Interface mutations in a nanobody designed against propanediol dehydratase

An arginine in a loop near the N terminus marked one side of the site on Enterococcus propanediol dehydratase, which also took in a helix, a strand and the loop joining them. All structures and effects on binding described here came from computer prediction, not from experiment.

Target sequence: MELELNVRPVVLIYHDNRSSTEDIQFVLYGMEEEKIPYSLEQKNFSTATEAAYVAANTSSLNVGIGYVNNEVVLHYKNLAPETPYQSIQRVVTCPPLILKNFGGNAARLVKGVPFKSIDPMEVKA

Starting nanobody (VHH): DVQLVESGGGLVHPGGSLRLSCAASGRTSSILAMGWFRQAPGKDREFVAAIGLLIGRTYYADSVQGRFTISRDNDKNSVYLQMNSLKPEDTAVYYCAAQLIFSPDFREEDIAYWGRGTQVTVSS

Folding the sequences together gives this model.
């Protein structure tokens, strides 16, 4: 991705034209809380996994997020394309704290620190 | 390209208020955050306030926290800075700024577009 010559490395997020970025606002909050910069781009993919994989391989931070068909996926450059780190189905009805932890995990992947749980049974919100 | 046009600057006595506006035009759909920096004579330009255009979270420099309020109107591609309880040290040229990425530390080097600036003068 080339926004400008002086633009810093970011986590890249692809979303398709049918997916509102407001649906993932708590994912964005999670990254902001962990202080990792991000960029959003509308780009059409058939699956969230494919979007996330391409985003990870485009990002100079090697971390990508895809939001397609009510699914959000966290991927990393060196993973096999079909085996992302994390996914959340049914994003529009997902509890905000789960989405926030997911976004925080994108940032934590950049930092190399442990993930927060996205298991609803472990997260008390 | 994006153009940023500030308005609302002026002269006010201490304790007064001003409201700055910044209208963005051109290729505005790529902007993820907008905000304000200021530069007093003989000083480096410093961050004042910013707002994310997707989620609306606001950010303030410590020196203005509680006195200034940033807001947005996405339909008009505009952001506003309400400045209350103004002090002589708020005197500066205020610049509108836009980011094409979202960087929560609001470093000057991450700003893609700048406005021309509007003068704010606080004096008795």
């Amino acid at each position: 991705m080339e926004l400008e010559l002086n633009v810093r490395p970011v986590v890249l997020i692809y979303h398709d034209n049918r997916s509102s970025t407001e649906d993932i606002q708590f994912v964005l909050y999670g990254m902001e809380e962990e202080k990792i910069p991000y960029s959003l781009e509308q780009k059409n993919f058939s699956t969230a996994t494919e979007a996330a994989y391409v985003a990870a391989n485009t990002s100079s931070l090697n971390v990508g997020i895809g939001y397609v068909n009510n699914e959000v996926v966290l991927h990393y450059k060196n993973l096999a394309p079909e085996t992302p780190y994390q996914s959340i189905q049914r994003v529009v009805t997902c509890p905000p704290l789960i989405l926030k932890n997911f976004g925080g995990n994108a940032a934590r992947l950049v930092k190399g620190v442990p993930f927060k749980s996205i298991d609803p049974m472990e997260v008390k919100a | 390209d994006v153009q940023l046009v500030e308005s609302g600057g002026g002269l006010v006595h201490p304790g007064g208020s001003l409201r700055l506006s910044c209208a963005a035009s051109g290729r505005t759909s790529s902007i993820l955050a907008m905000g304000w920096f200021r530069q007093a004579p003989g000083k480096d330009r410093e961050f004042v306030a910013a707002i994310g255009l997707l989620i609306g979270r606001t950010y303030y420099a410590d020196s203005v926290q509680g006195r200034f309020t940033i807001s947005r109107d996405n339909d008009k591609n505009s952001v506003y800075l309400q400045m209350n309880s103004l002090k002589p040290e708020d005197t500066a040229v205020y610049y509108c700024a836009a980011q094409l990425i979202f960087s929560p530390d609001f470093r000057e080097e991450d700003i893609a577009y700048w406005g021309r600036g509007t003068q704010v003068t606080v004096s008795s």

Residues were numbered sequentially along each chain, without an antibody scheme. The arginine, target R8, met the binder's CDR3, which also reached target Y38 in the strand. CDR2 lay against the target helix at Q25, L28, Y29 and E32. Each mutant was made from the running best, initially the starting nanobody.

The first mutant changed S to L at position 103 and E to D at position 109. S103 had hydrogen-bonded to target R8, while E109 had no stable contact. The pair was predicted to be strongly deleterious. No reliable binding pose emerged, possibly because leucine could not form the serine's bond.

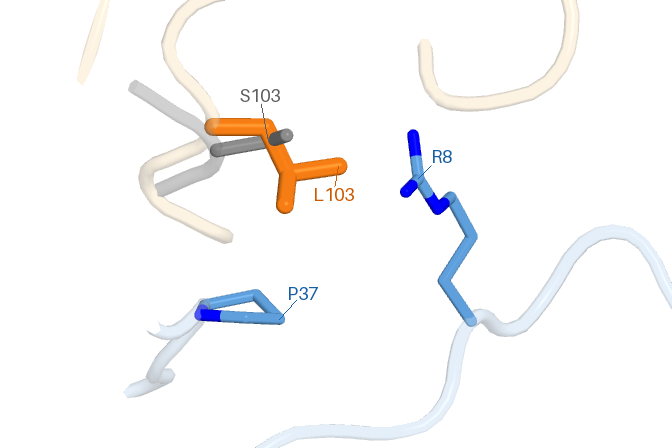
S to L at position 103 near target R8 and P37, with the old side chain gray, the new one orange and target residues blue. Throughout, dashed lines are the polar contacts of just the one model drawn; only those that persist from model to model count as bonds in the text.

Next came I to H at position 55 and P to V at position 104. I55 had rested on target Q25, L28 and Y29, and P104 on K35 and P37. The predicted effect was deleterious. H55 kept Y29 and hydrogen-bonded to target E32, which V104 also touched. Binder positions 54 and 55 both lost L28, suggesting that the polar bond did not repay the lost hydrophobic packing.

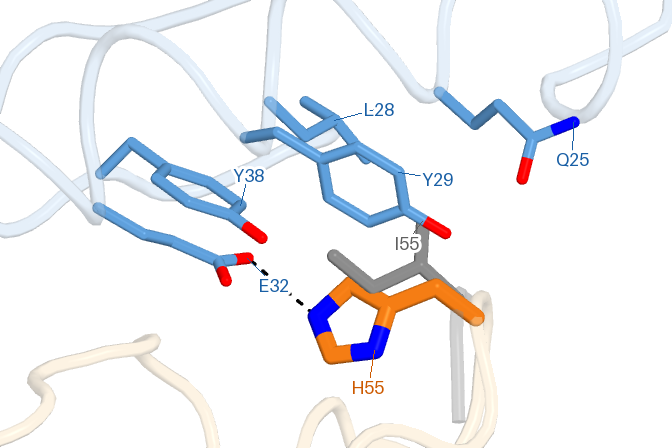
I to H at position 55, with target Q25, L28, Y29 and E32.

L to R at position 100 accompanied R to Y at position 107. L100 had grazed target L3 and S39, and R107 had lain against the like-charged R8. This mutant was predicted to be deleterious. R100 only brushed S39 and Y107 found no stable partner, so lost packing may have outweighed any relief of repulsion.

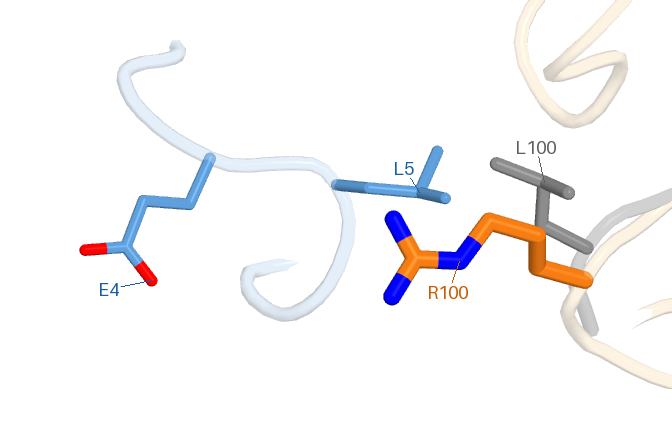
L to R at position 100, near target E4 and L5.

Y to Q at position 59 and D to R at position 110 replaced a hydrogen-bond partner of target E32 and a salt-bridge partner of R8, respectively. They were predicted to be highly deleterious, leaving the pose uncertain. A positive charge facing R8 was a plausible contributor.

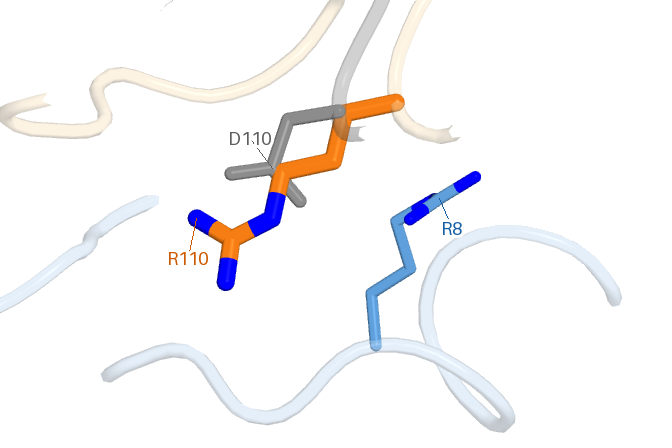
D to R at position 110, beside target R8.

F to W at position 102 was combined with R to Y at position 107. F102 had contacted target E32 and Y38, with a backbone-to-backbone hydrogen bond to Y38, and R107 had touched R8. The combination was predicted to be strongly beneficial and became the running best. W102 kept those contacts and added target K35 and P37, while Y107 lay against R8. Binder E109 gained a salt bridge to R8 and S103 reached P37, although Y59, S103 and D105 lost their polar bonds. The broader ring and the removal of a like charge may both have helped.

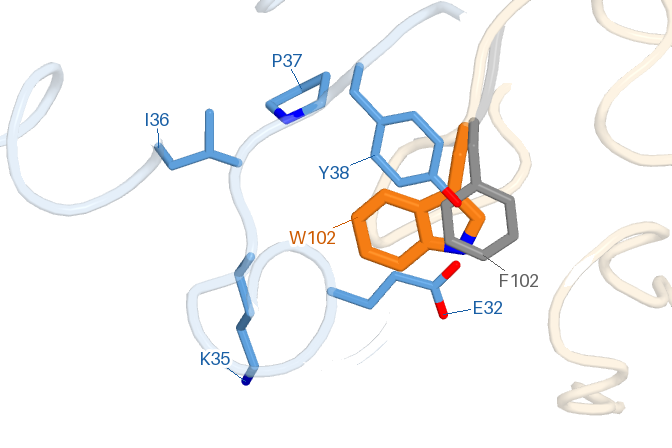
F to W at position 102, with target E32, K35, P37 and Y38.

W to M at position 102 and D to W at position 110 altered the ring spanning target E32, K35, P37 and Y38 and an acid paired with R8. The result was predicted to be severely deleterious. The binder could not be placed reliably, perhaps for want of both ring packing and charge pairing.

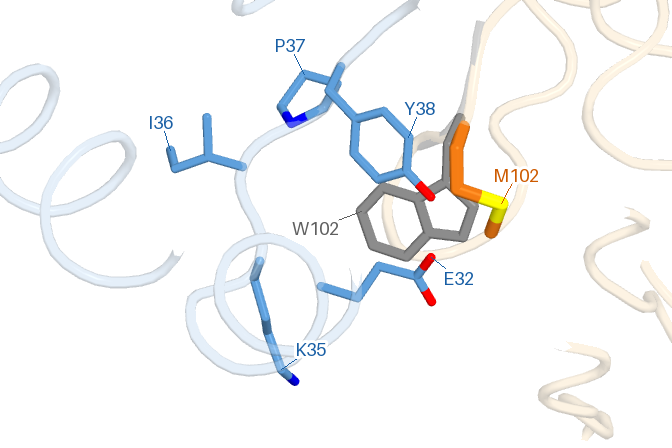
W to M at position 102, with target E32, K35, P37 and Y38.

Another mutant changed that ring, W to Y at position 102, along with Y to D at position 107, where tyrosine had touched target R8. It was predicted to be strongly deleterious. D107 formed a salt bridge to R8, but binder E109 lost its own, and Y102 no longer reached target K35 or P37. The new bridge apparently could not offset these losses.

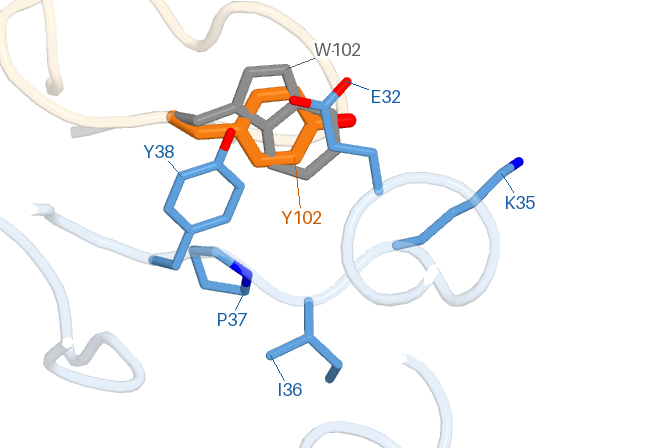
W to Y at position 102, with target E32, K35, P37 and Y38.

In CDR2, G to S at position 52 was paired with I to V at position 55. G52 had no stable contact, and I55 by then touched target Q25, L28 and E32. The pair was predicted to be beneficial and was carried forward. S52 hydrogen-bonded to E32, binder Y59 regained its bond there, and V55 sat on L28, Y29 and E32. Hydroxyl donors probably suited the target's carboxylate.

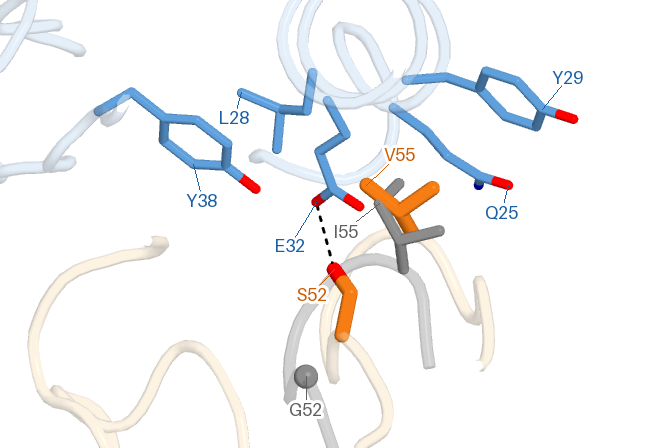
I to V at position 55 and G to S at position 52, with target L28, Y29 and E32.

W to Y at position 102 was then tried with P to A at position 104. W102 had touched target E32, K35, I36 and Y38, and P104 had met K35 and P37. The mutations were predicted to be highly deleterious, with no dependable pose. Shrinking both residues may have left too little surface against the target loop.

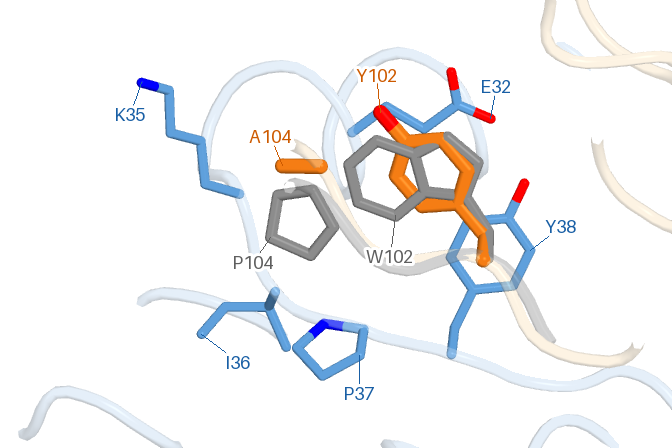
W to Y at position 102 and P to A at position 104, with target K35, P37 and Y38.

L to V at position 32, in CDR1, came with D to K at position 110. Binder L32 had rested on target Y38 and L40, and D110 had paired with R8. The predicted effect was strongly deleterious. V32 kept its contacts, whereas K110 disengaged and binder E109 lost its bridge to R8, making charge reversal the likelier cause.

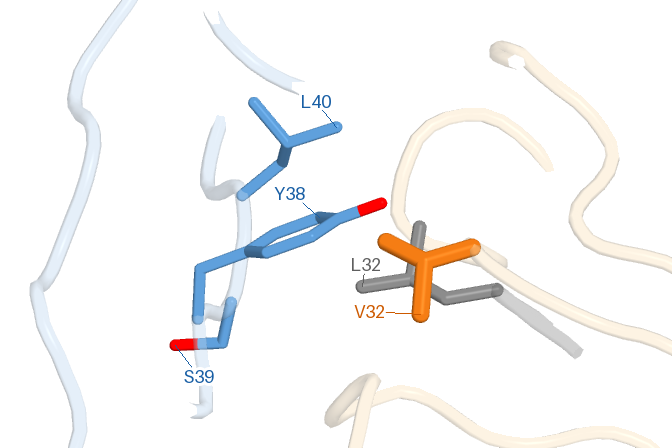
L to V at position 32, with target Y38, S39 and L40.

L to W at position 32 and L to H at position 54 replaced leucines that had touched target Y38 and L40 in the first case and L28 in the second. This was predicted to be severely deleterious, and no clear pose remained. Crowding at the strand or polarity against L28 could have been responsible.

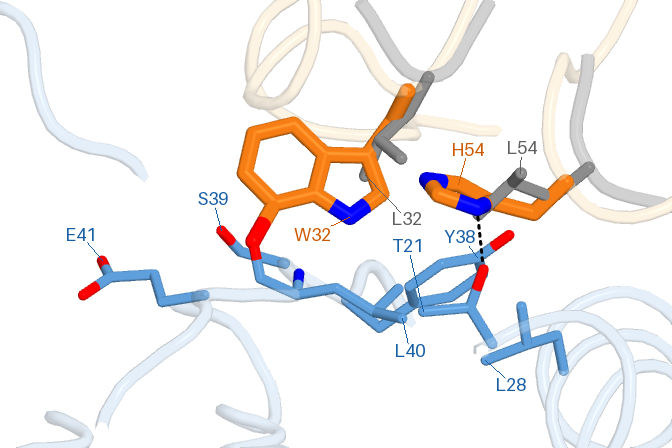
L to W at position 32 and L to H at position 54, with target L28, Y38 and L40.

The next mutant carried Y to W at position 59 and S to H at position 103. Y59 had hydrogen-bonded to target E32, and S103 had skimmed R8 and P37. It was predicted to be deleterious. H103 settled against both and the backbone of binder L54 bonded to target Q25, but W59 made no lasting contact. Losing the tyrosine hydroxyl may have outweighed the gains.

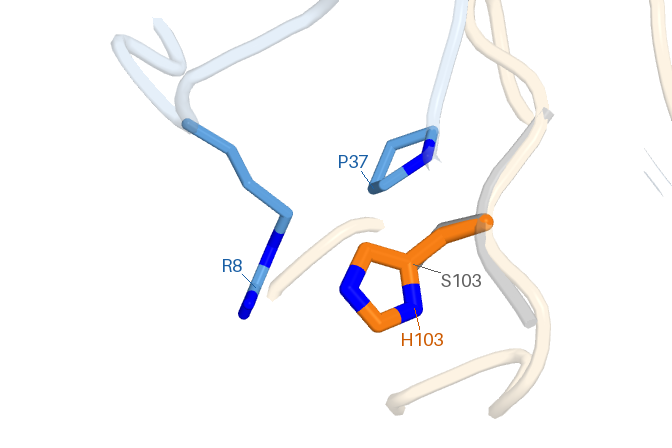
S to H at position 103, with target R8 and P37.

W to F at position 102 was joined by P to L at position 104. The tryptophan had covered target E32, K35, I36 and Y38, and the proline K35 and P37. Together the mutations were predicted to be strongly deleterious. F102 retained only E32 and Y38, L104 only K35, and binder D105 replaced E109 in bridging to target R8. Thinner coverage of the loop was the likely cost.

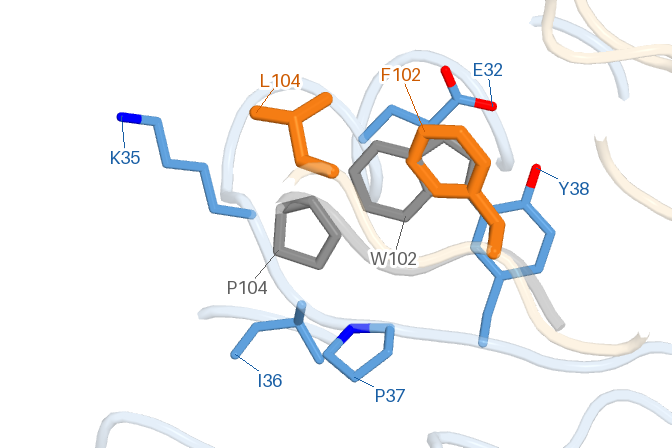
W to F at position 102 and P to L at position 104, with target K35, I36 and P37.

A to T at position 33 and I to V at position 111 involved residues with no stable target contact. The mutant was predicted to be beneficial and became the running best. Neither new residue engaged the target, and although binder S103 regained target P37, the contacts did not clearly explain the gain.

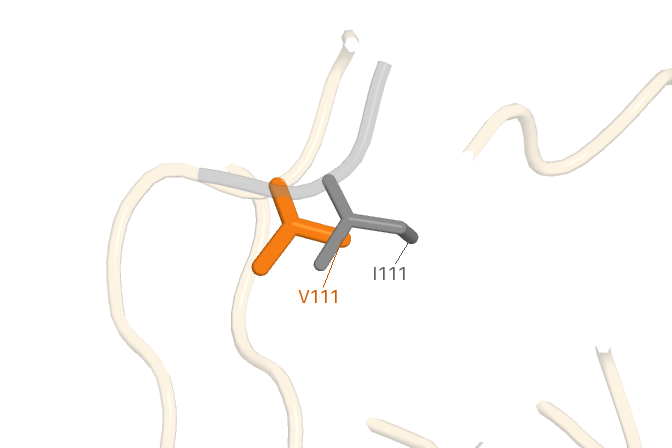
I to V at position 111, with no target residue close enough to draw.

W to N at position 102 and S to K at position 103 followed. W102 had contacted target E32 and K35 through Y38, and S103 had touched P37. The pair was predicted to be highly deleterious, with the pose unresolved. Asparagine probably covered too little, and lysine may have repelled target R8.

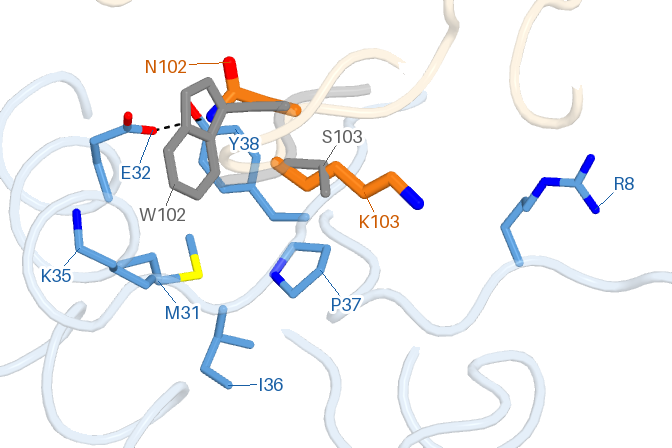
W to N at position 102 and S to K at position 103, with target R8, E32, P37 and Y38.

V to F at position 55 was coupled with D to Q at position 110. V55 had lain on target L28, Y29 and E32, and D110 had bridged to R8. The outcome was predicted to be strongly deleterious. F55 added target Q25, but binder S52 and R57 lost E32, and binder L32 lost S39. Q110 touched R8 without a salt bridge. Both crowding at the helix and the missing charge may have mattered.

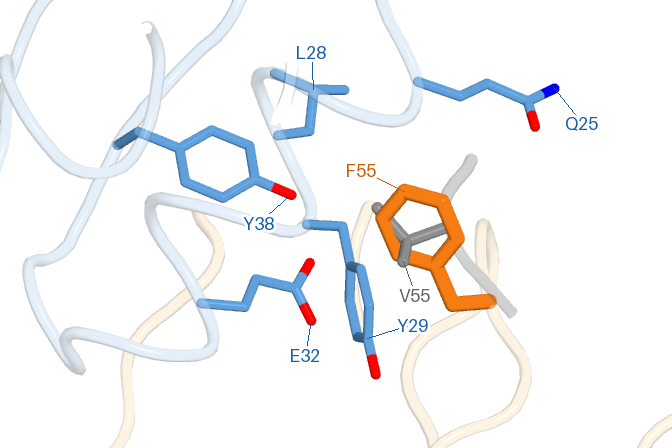
V to F at position 55, with target Q25, L28, Y29 and E32.

S to A at position 52 and Y to P at position 59 changed residues that had hydrogen-bonded to target E32. They were predicted to be severely deleterious. Neither replacement held a target contact, consistent with a need for donors around E32, though proline might also have strained the binder backbone.

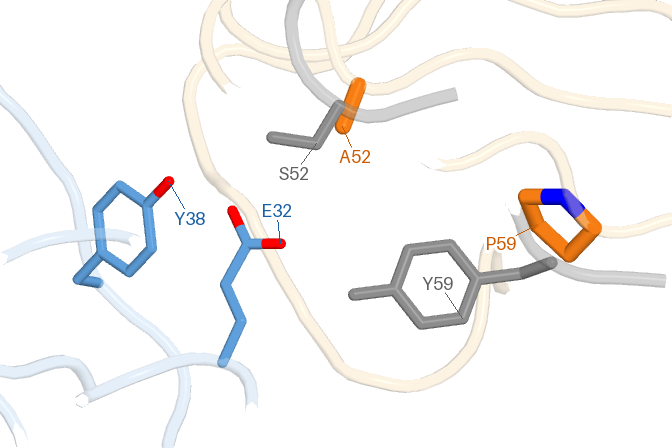
S to A at position 52 and Y to P at position 59, with target E32 and Y38.

W to Q at position 102 was made with A to W at position 112. W102 had spanned target E32 and K35 through Y38, while A112 had no stable partner. The mutant was predicted to be strongly deleterious. Q102 kept E32 and Y38, including the backbone bond, and W112 reached target E4. That apparently did not compensate for uncovering K35, I36 and P37.

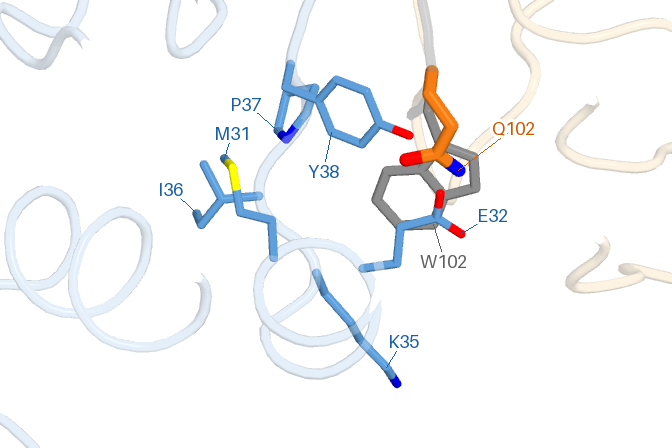
W to Q at position 102, with target E32, K35, I36, P37 and Y38.

The best design overall carried T33, S52, V55, W102, Y107 and V111. Together these mutations were predicted to be strongly beneficial relative to the start, and the interface was modelled with confidence.

Final sequence: DVQLVESGGGLVHPGGSLRLSCAASGRTSSILTMGWFRQAPGKDREFVAAISLLVGRTYYADSVQGRFTISRDNDKNSVYLQMNSLKPEDTAVYYCAAQLIWSPDFYEEDVAYWGRGTQVTVSS

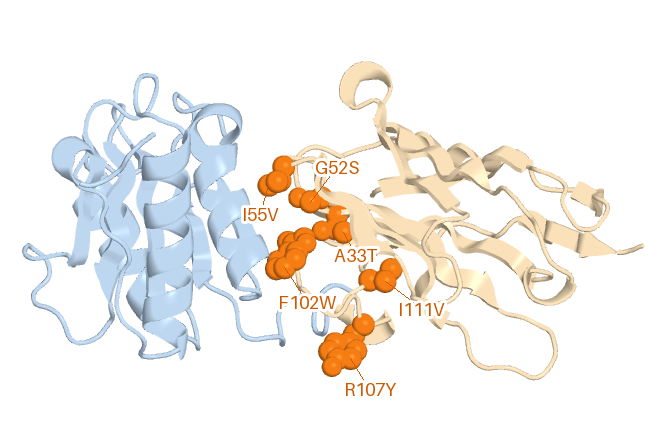
The final complex, with the target pale blue, the binder pale orange and side chains that differ from the start as orange spheres.

The predictions favored a binder with tryptophan at position 102, covering target E32 and K35 through Y38 and bonding to the Y38 backbone, with S103 and P104 against the same loop. At target R8, they favored an acid at position 110 and, alongside W102, tyrosine at 107. At the helix, they favored hydroxyl donors at 52 and 59 for E32 and aliphatic residues at 54 and 55 for L28, with leucine at binder position 32 on the strand. They disfavored smaller residues at 102, loss or reversal of the charge at 110, removal of the donors to E32, and large rings at 32 or 55. Because every mutant carried two mutations, these preferences for individual positions remained inferences.